Variants of a minibinder against bacterial 7-carboxy-7-deazaguanine synthase

Target, 7-carboxy-7-deazaguanine synthase: MVETFHSVQGEGFWTGSNAFFLRLGGCDVYCPWCDQKESWNAHRYPQKSLGELVEMAKDANPAMVVITGGEPLMHNLAPLTEEFKNQGLRVHLETSGAHPFTGVFDWVTFSPKTYKMPDPSIYARVNELKIVVANPEDLDWAAMQESKLSEGVIKYLQPEWNTAESKELVFNYVLRHPQWRLSLQTHKFLGVR

Starting binder: QHEYTEAETKDLINGQAKFFMRWLRRFIREAREGMAKGIPLSPEEKREGEDIARDWEKYFPYLTPANRKELKALIKEFREVLAQ

A model of the two together, with the target as the first chain:
């Protein structure tokens, strides 16, 4: 399943930017995946061709295309991202990093989860680390992930939307650790997608 | 671009395994508290939990003996909770 929508990036470094979102579905699309032993010849992302996706993105005329999903790295992103770049589009990735890295991007936002092991290939590709914080141990997790990344990576803590205590945890931590920034889900405050 | 060495990969996996074990302990405790209050895990949560356990078993060869032993015990307890 592929879902698209034209909106603004509400989170992280590019907050407020005109963005064309491309949400790639996980395993629930029931198509046999092409594994990596065959060429990527179908231009197939579930239910839309590569050509269709490129035309939709160009028609939106966005500042960037944001590839997200369930977990977009479950797909081989090379054909799609290479064509977006060939067409002059800037391409961003939002990922948990739980699969081998594929594709070409201008920006990679990494949001690792404690219960899903990131693939080591992600760590050389990260521009932005974003950790959702619900409880104090998530701050320890954030510090551990920070230690695996270069100092040049932009680092965000984001309060978990449904956890009232998270706002204070994040605020206080950012005040004590100036290399971390606060991220909000600004699109939710506006009531848009 | 920096590629992770085998040693760096093992260090990463063992570091995250400690946080995964904390997550497991919290999940198990909260699931048992929920069941005691008549709020069982949903079928979706059970399926997702089994997927998580299966994915982590792929990393057992990279774990230190101490982490492997502890994680195996926690995953066994986790699956017992999922089977409730």
């Amino acid at each position: 399943m592929v879902e698209t929508f034209h909106s603004v990036q509400g989170e992280g470094f590019w907050t407020g930017s005109n963005a064309f979102f491309l949400r790639l579905g996980g395993c629930d699309v029931y198509c046999p995946w092409c594994d990596q032993k065959e060429s990527w010849n179908a231009h197939r992302y579930p239910q839309k061709s590569l050509g269709e996706l490129v035309e939709m993105a160009k028609d939106a005329n966005p500042a960037m295309v944001v590839i997200t999903g369930g977990e977009p790295l479950m797909h081989n992103l090379a054909p799609l991202t290479e064509e977006f770049k060939n067409q002059g589009l800037r391409v961003h990735l939002e990922t948990s990093g739980a699969h081998p890295f594929t594709g070409v991007f201008d920006w990679v936002t990494f949001s690792p989860k404690t219960y899903k092991m990131p693939d080591p290939s992600i760590y050389a590709r990260v521009n932005e680390l974003k950790i959702v914080v619900a409880n104090p141990e998530d701050l320890d997790w954030a510090a551990m992930q920070e230690s695996k990344l270069s100092e040049g990576v932009i680092k965000y803590l984001q309060p978990e939307w449904n956890t009232a205590e998270s706002k204070e945890l994040v605020f206080n931590y950012v005040l004590r650790h100036p290399q971390w920034r606060l991220s909000l889900q600004t699109h939710k405050f506006l009531g848009v997608r | 671009q920096h590629e992770y060495t085998e040693a760096e990969t093992k260090d990463l996996i063992n570091g995250q395994a400690k946080f995964f074990m904390r997550w497991l302990r919290r999940f198990i405790r909260e699931a048992r508290e929920g069941m005691a209050k008549g709020i069982p895990l949903s079928p979706e949560e059970k399926r997702e939990g089994e997927d998580i356990a299966r994915d982590w078993e792929k990393y057992f060869p990279y774990l230190t003996p101490a982490n492997r032993k502890e994680l195996k015990a926690l995953i066994k307890e986790f699956r017992e909770v999922l089977a409730q």

All structures and effects here are computed rather than measured, with each effect drawn from a comparison of predicted interfaces.

1. The binder's Gln1, in its opening loop, rests against the target's Ala124. What does Gln1 to Ser do? Prediction: The candidate scores level with the starting design, which remains the incumbent. Serine only grazes Ala124, suggesting that this contact contributes little.

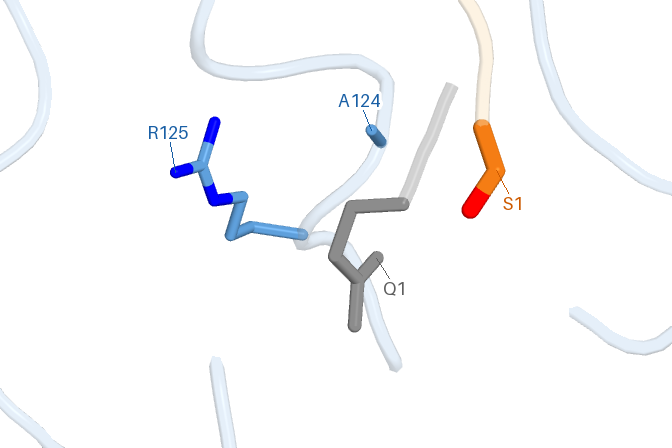
Gln1 to Ser beside target Ala124 and Arg125, with the old side chain gray, the new one orange and target residues blue. Dashes in these pictures mark polar contacts in a single prediction; the description keeps to bonds found in a majority of the models.

2. Gly15, in the binder's first helix, hardly reaches the target's Met144. How does Gly15 to Val fare? Prediction: There is no appreciable change, and the incumbent stays. Val15 and binder Gln16 now both lie against Met144, while Gln16 trades its hydrogen bonds to the backbone of target Lys113, Thr114 and Lys116 for a bond to Tyr123. The gains and losses may cancel.

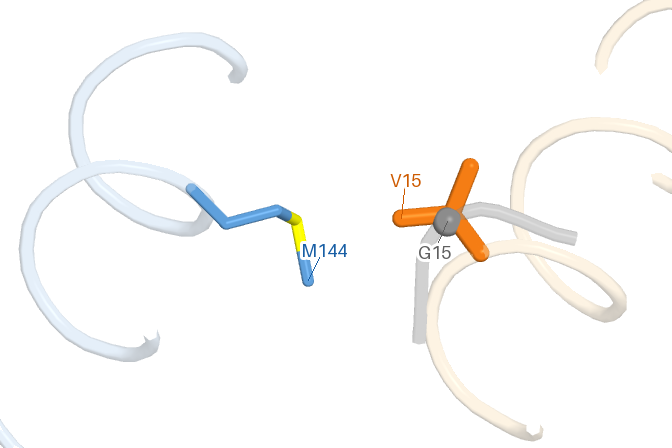
Gly15 to Val beside target Met144.

3. Trp56, in the binder's second helix, contacts target Tyr115 and Met117 and hydrogen-bonds to the Tyr115 backbone. What happens when Trp56 to Leu is combined with Gln1 to Ser, next to target Ala124? Prediction: The pair scores far below the incumbent and is dropped. The model cannot place this binder reliably, so its contacts are unknown. Since Gln1 to Ser was neutral alone, the likely cause is leucine, which lacks tryptophan's broad ring and side-chain hydrogen-bond donor.

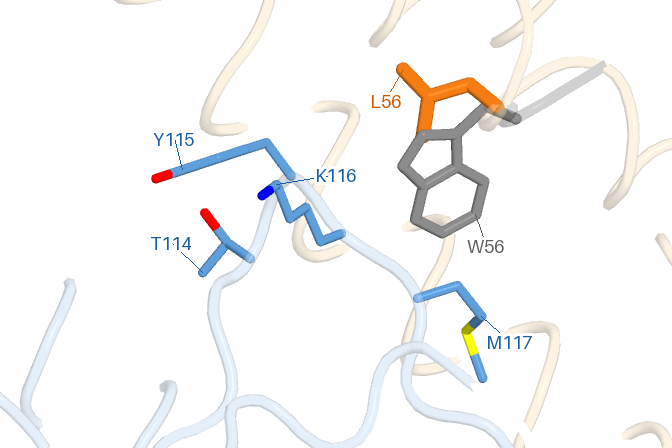
Trp56 to Leu, laid onto the earlier design's pose, with target Thr114, Tyr115, Lys116 and Met117.

4. Arg26, in the binder's first helix, touches target Asn135 and forms a salt bridge with Glu137. What is the effect of Arg26 to Phe? Prediction: The edit is predicted to impair binding, so arginine stays. Phenylalanine finds no stable partner on the target, probably because an uncharged ring is a poor match for this polar, acidic spot.

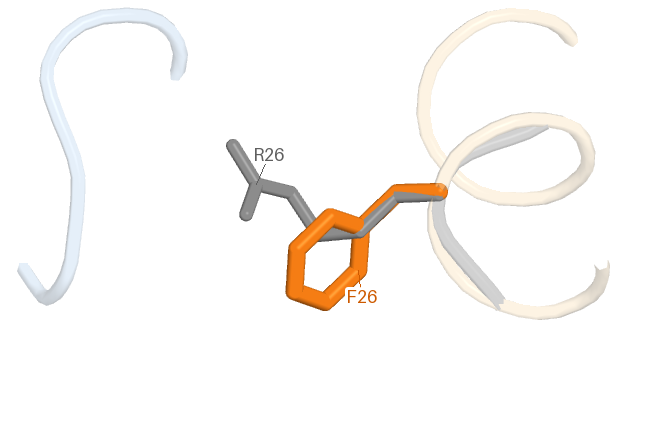
Arg26 to Phe, with the old binder laid onto the new pose and no target residue near enough to draw.

5. The binder's Glu3, in the opening loop, brushes target Arg125, while Lys10 in its first helix has no lasting target contact. How do Glu3 to Asp and Lys10 to Arg fare together? Prediction: The candidate scores above the incumbent and replaces it. Both edits preserve charge, and neither new residue holds a contact with the target. The contacts do not explain the gain, and neither edit can be credited alone.

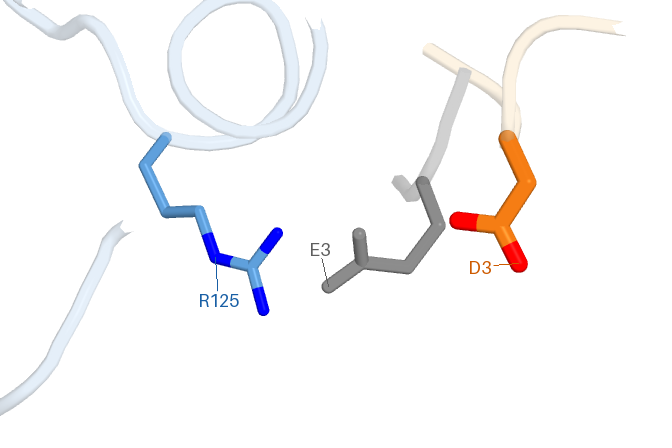
Glu3 to Asp beside target Arg125.

6. In the binder's first helix, Leu12 sits against target Met117, Pro120 and Tyr123, and Trp23 against target Tyr115. What follows from Leu12 to Tyr with Trp23 to Tyr? Prediction: A large predicted loss leaves the incumbent in place. Tyr12 keeps leucine's partners, reaches target Lys148, and hydrogen-bonds to Tyr123 and the Pro118 backbone. Binder Tyr23 still meets Tyr115. However, binder Tyr4 loses target Tyr123, and binder Gln16 loses its bonds to the backbone of target Lys113 and Thr114. A bulkier residue at 12 may displace its neighbours, or a smaller ring at 23 may cover Tyr115 less well; this candidate cannot separate the two.

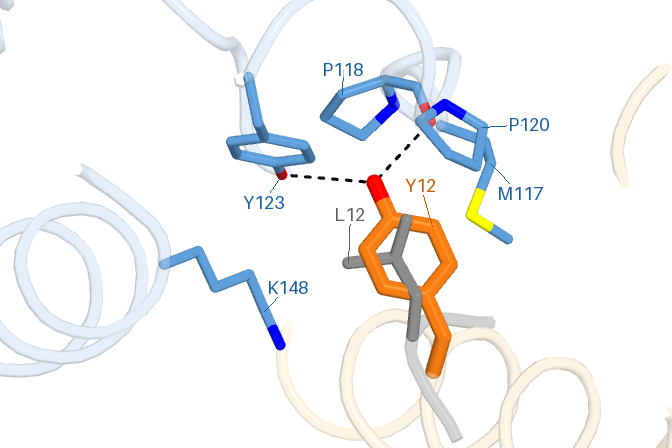
Leu12 to Tyr among target Met117, Pro118, Pro120, Tyr123 and Lys148.

7. What does Trp23 to Ile do on its own, where the binder's ring lies against target Tyr115? Prediction: The predicted effect is strongly negative, and tryptophan is retained. Isoleucine contacts target Glu137 in place of Tyr115. Binder Gln16 again loses its bonds to Lys113 and Thr114, and binder Tyr4 exchanges contact with target Pro120 for a hydrogen bond to the Lys148 backbone. Tryptophan's large ring appears important for holding the Tyr115 loop, which would also fit candidate 6.

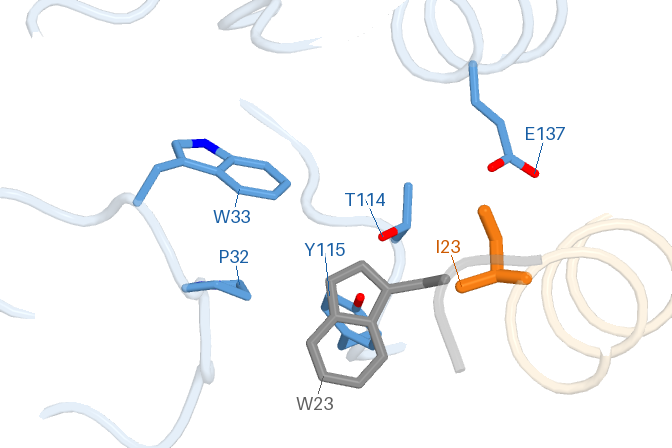
Trp23 to Ile with target Pro32, Trp33, Thr114, Tyr115 and Glu137.

8. The binder's Gly15 still makes only glancing contact with target Met144. How does Gly15 to Glu compare? Prediction: This edit is predicted to improve binding and joins the incumbent. Glutamate lies along Met144 and forms a salt bridge with target Lys148, although binder Leu12 loses target Pro120. Valine also reached Met144 without a gain, so the charge pairing is the likelier source of the benefit.

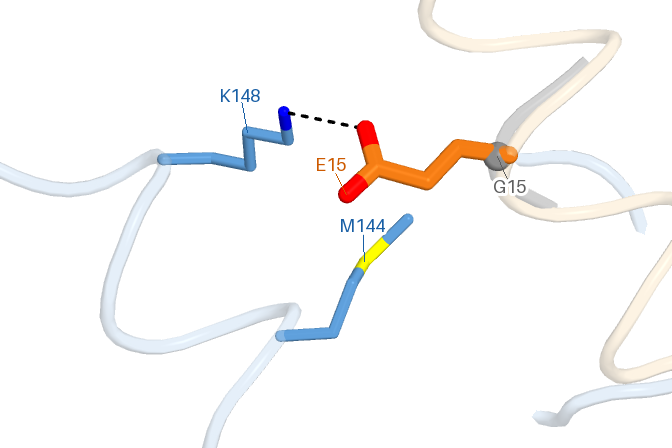
Gly15 to Glu beside target Met144 and Lys148.

9. Gln16, in the binder's first helix, hydrogen-bonds to the backbone of target Lys113, Thr114 and Lys116 and touches Met117, Pro118 and Trp141. What comes of Gln16 to Val? Prediction: The result is a predicted gain, making this candidate the incumbent. Valine gives up the hydrogen bonds but keeps Met117, Pro118 and Trp141. A compact nonpolar side chain plausibly suits these hydrophobic neighbours, whereas glutamine's bonds may not repay the cost of removing its amide from water.

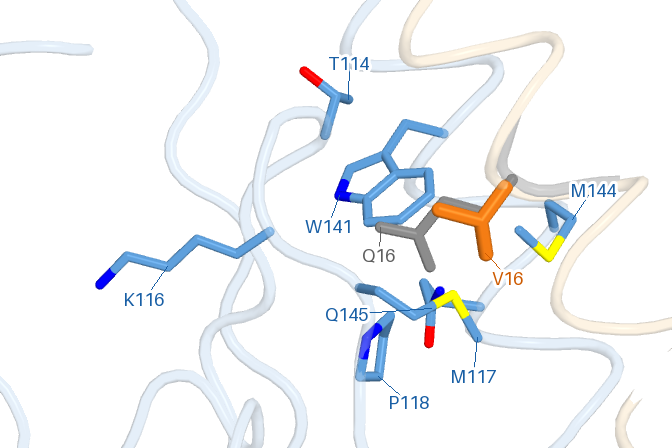
Gln16 to Val amid target residues including Thr114, Lys116, Met117, Pro118 and Trp141.

10. Binder Gln1 touches target Ala124, and Pro65 in the binder's third helix has no persistent target contact. What is the effect of Gln1 to Ser with Pro65 to Glu? Prediction: The candidate scores about even with the incumbent, and neither edit is kept. Neither new residue engages the target steadily, so the Ala124 contact again looks dispensable.

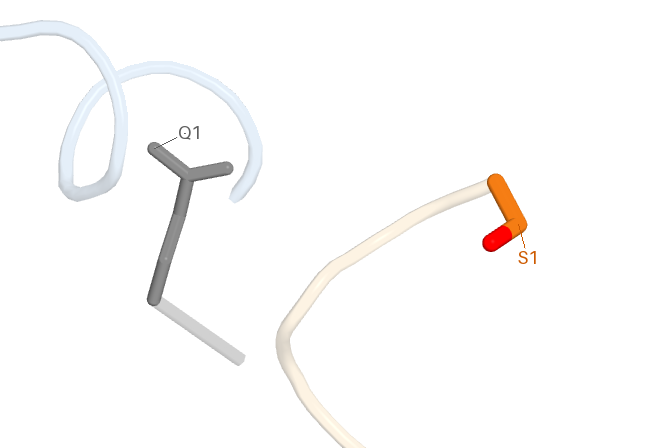
Gln1 to Ser, with the old binder laid onto the new pose and no target residue within drawing range.

11. Tyr4, in the binder's opening loop, leans on target Pro120 and Tyr123. How does Tyr4 to Phe fare? Prediction: The predicted effect is neutral, so tyrosine stays. Phenylalanine keeps the same partners, and binder Leu12 picks up target Lys148. The ring seems to supply the contact, with little help from the hydroxyl.

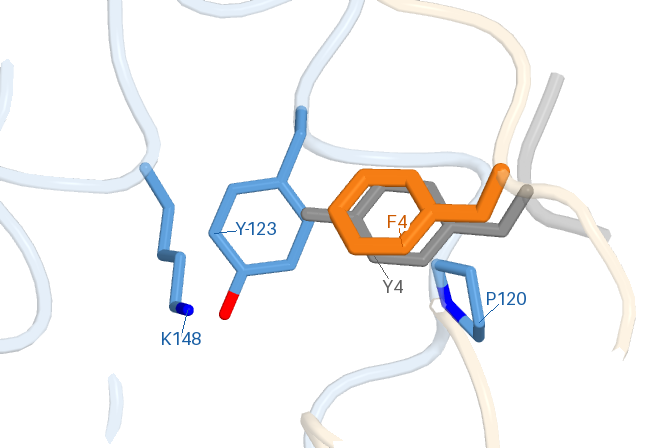
Tyr4 to Phe with target Pro120, Tyr123 and Lys148.

12. What does Gln1 to Lys do at the binder's contact with target Ala124? Prediction: Predicted binding is essentially unchanged, and the incumbent stands. Lysine merely skims Ala124 and forms no salt bridge, consistent with a tolerant position at the edge of the interface.

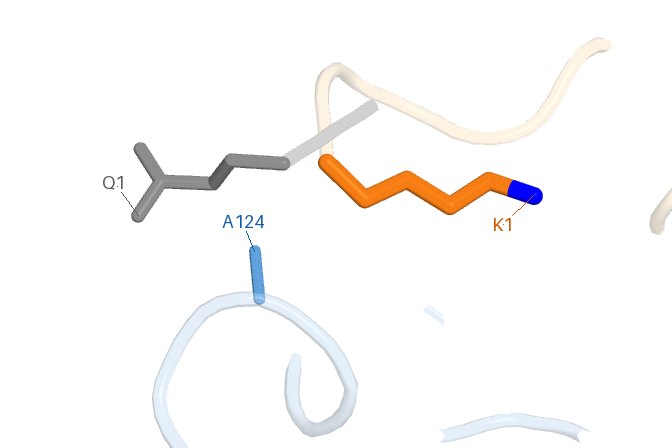
Gln1 to Lys beside target Ala124.

13. The binder's Val16 sits among target Met117, Pro118 and Trp141. What follows from Val16 to Phe? Prediction: The candidate scores below the incumbent, and valine stays. The ring keeps those partners and adds target Met144, but binder Leu12 shifts from target Tyr123 to Pro120 and Lys148, and binder Phe19 loses target Thr114. Binder Asp55 also comes close to the like-charged target Asp28. Phenylalanine may be too large to fit without disturbing the surrounding interface.

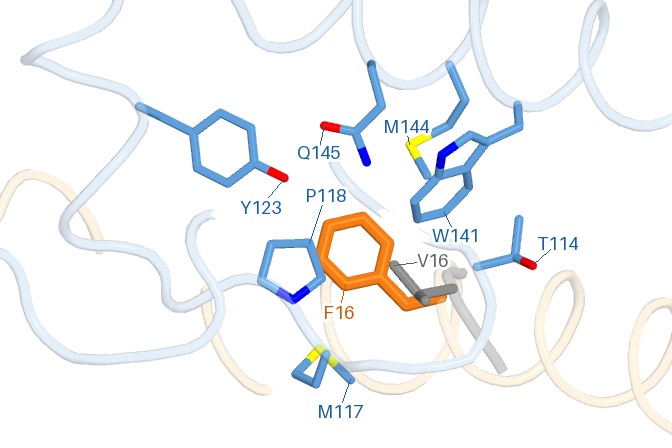
Val16 to Phe amid target residues including Met117, Pro118, Trp141 and Met144.

14. Phe19, in the binder's first helix, contacts target Thr114, Asp140, Trp141 and Met144. What happens when Phe19 to Glu accompanies Gln1 to Phe at the Ala124 contact? Prediction: Together they are predicted to impair binding severely, and both are discarded. The binder shifts, with Glu19 touching target Met144 and forming a salt bridge with Lys148, and binder Phe1 meeting target Arg125. Binder Leu12 loses target Met117, and binder Arg26 loses its bridge to Glu137. Position 1 tolerated other edits, so suspicion falls on placing a charge in a largely hydrophobic site beside Asp140, though neither edit is tested alone.

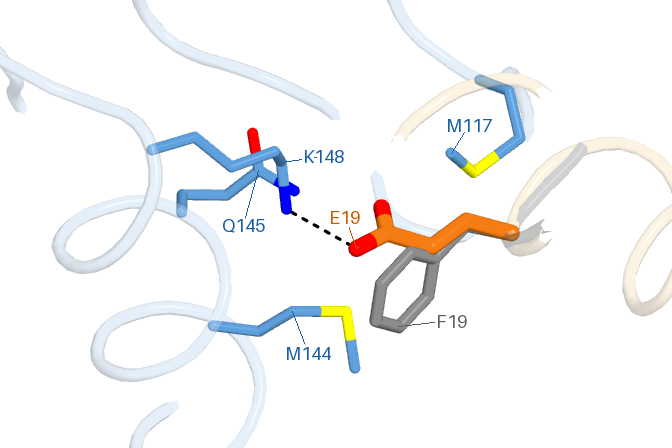
Phe19 to Glu, with the old binder laid onto the new pose, beside target Met117, Met144, Gln145 and Lys148.

15. Ile13, in the binder's first helix, rests on target Met117. How does Ile13 to Trp compare? Prediction: There is neither a clear predicted gain nor a loss, and isoleucine stays. Tryptophan also contacts Met117, while binder Leu12 exchanges Met117 for target Pro120. The extra bulk seems only to redistribute contact.

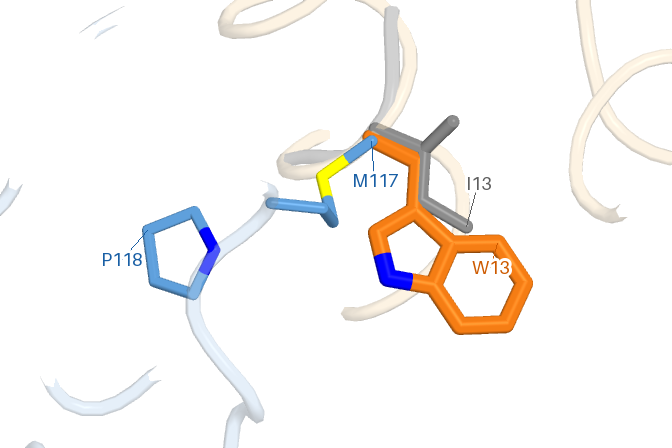
Ile13 to Trp beside target Met117 and Pro118.

The best design overall is candidate 9, carrying Glu3 to Asp, Lys10 to Arg, Gly15 to Glu and Gln16 to Val. It scores far above the starting design, and its interface is predicted with confidence.

Final binder: QHDYTEAETRDLINEVAKFFMRWLRRFIREAREGMAKGIPLSPEEKREGEDIARDWEKYFPYLTPANRKELKALIKEFREVLAQ

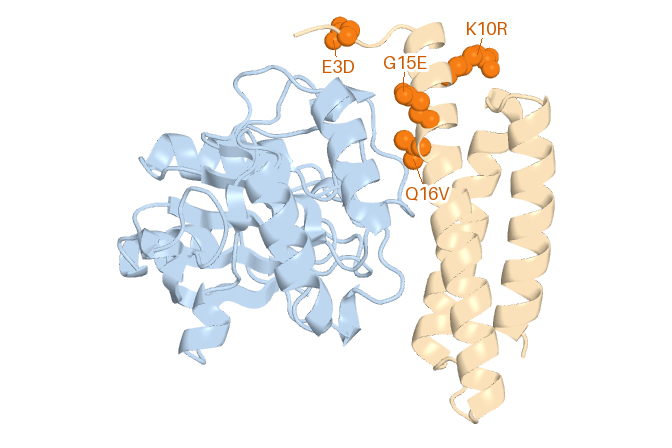
The final complex, with the target pale blue, the binder pale orange and side chains that differ from the start shown as orange spheres.

Against this target, the predictions favor a binder that covers the Tyr115 and Met117 loop with aromatic and other nonpolar side chains. Binder Phe20, Trp23 and Ile52 meet Tyr115, while Leu12, Ile13, Trp56 and Tyr59 meet Met117. Tryptophan is preferred at 23 and 56; the roles of Phe20, Ile52 and Tyr59 rest on modelled contacts alone. Beside target Trp141, the predictions favor a compact hydrophobic residue at binder position 16 and probably an aromatic ring at 19.

Around this core they favor complementary charges: binder Glu15 with target Lys148, binder Arg26 with target Glu137 and, though untested, binder Arg22 with target Asp140. The binder's Asp3 and Arg10 are favored as a pair for unexplained reasons, and positions 1, 4 and 13 allow some variation. The predictions argue against shrinking either tryptophan, crowding position 16, replacing Arg26 with a nonpolar ring and, less certainly, putting an acid at 19.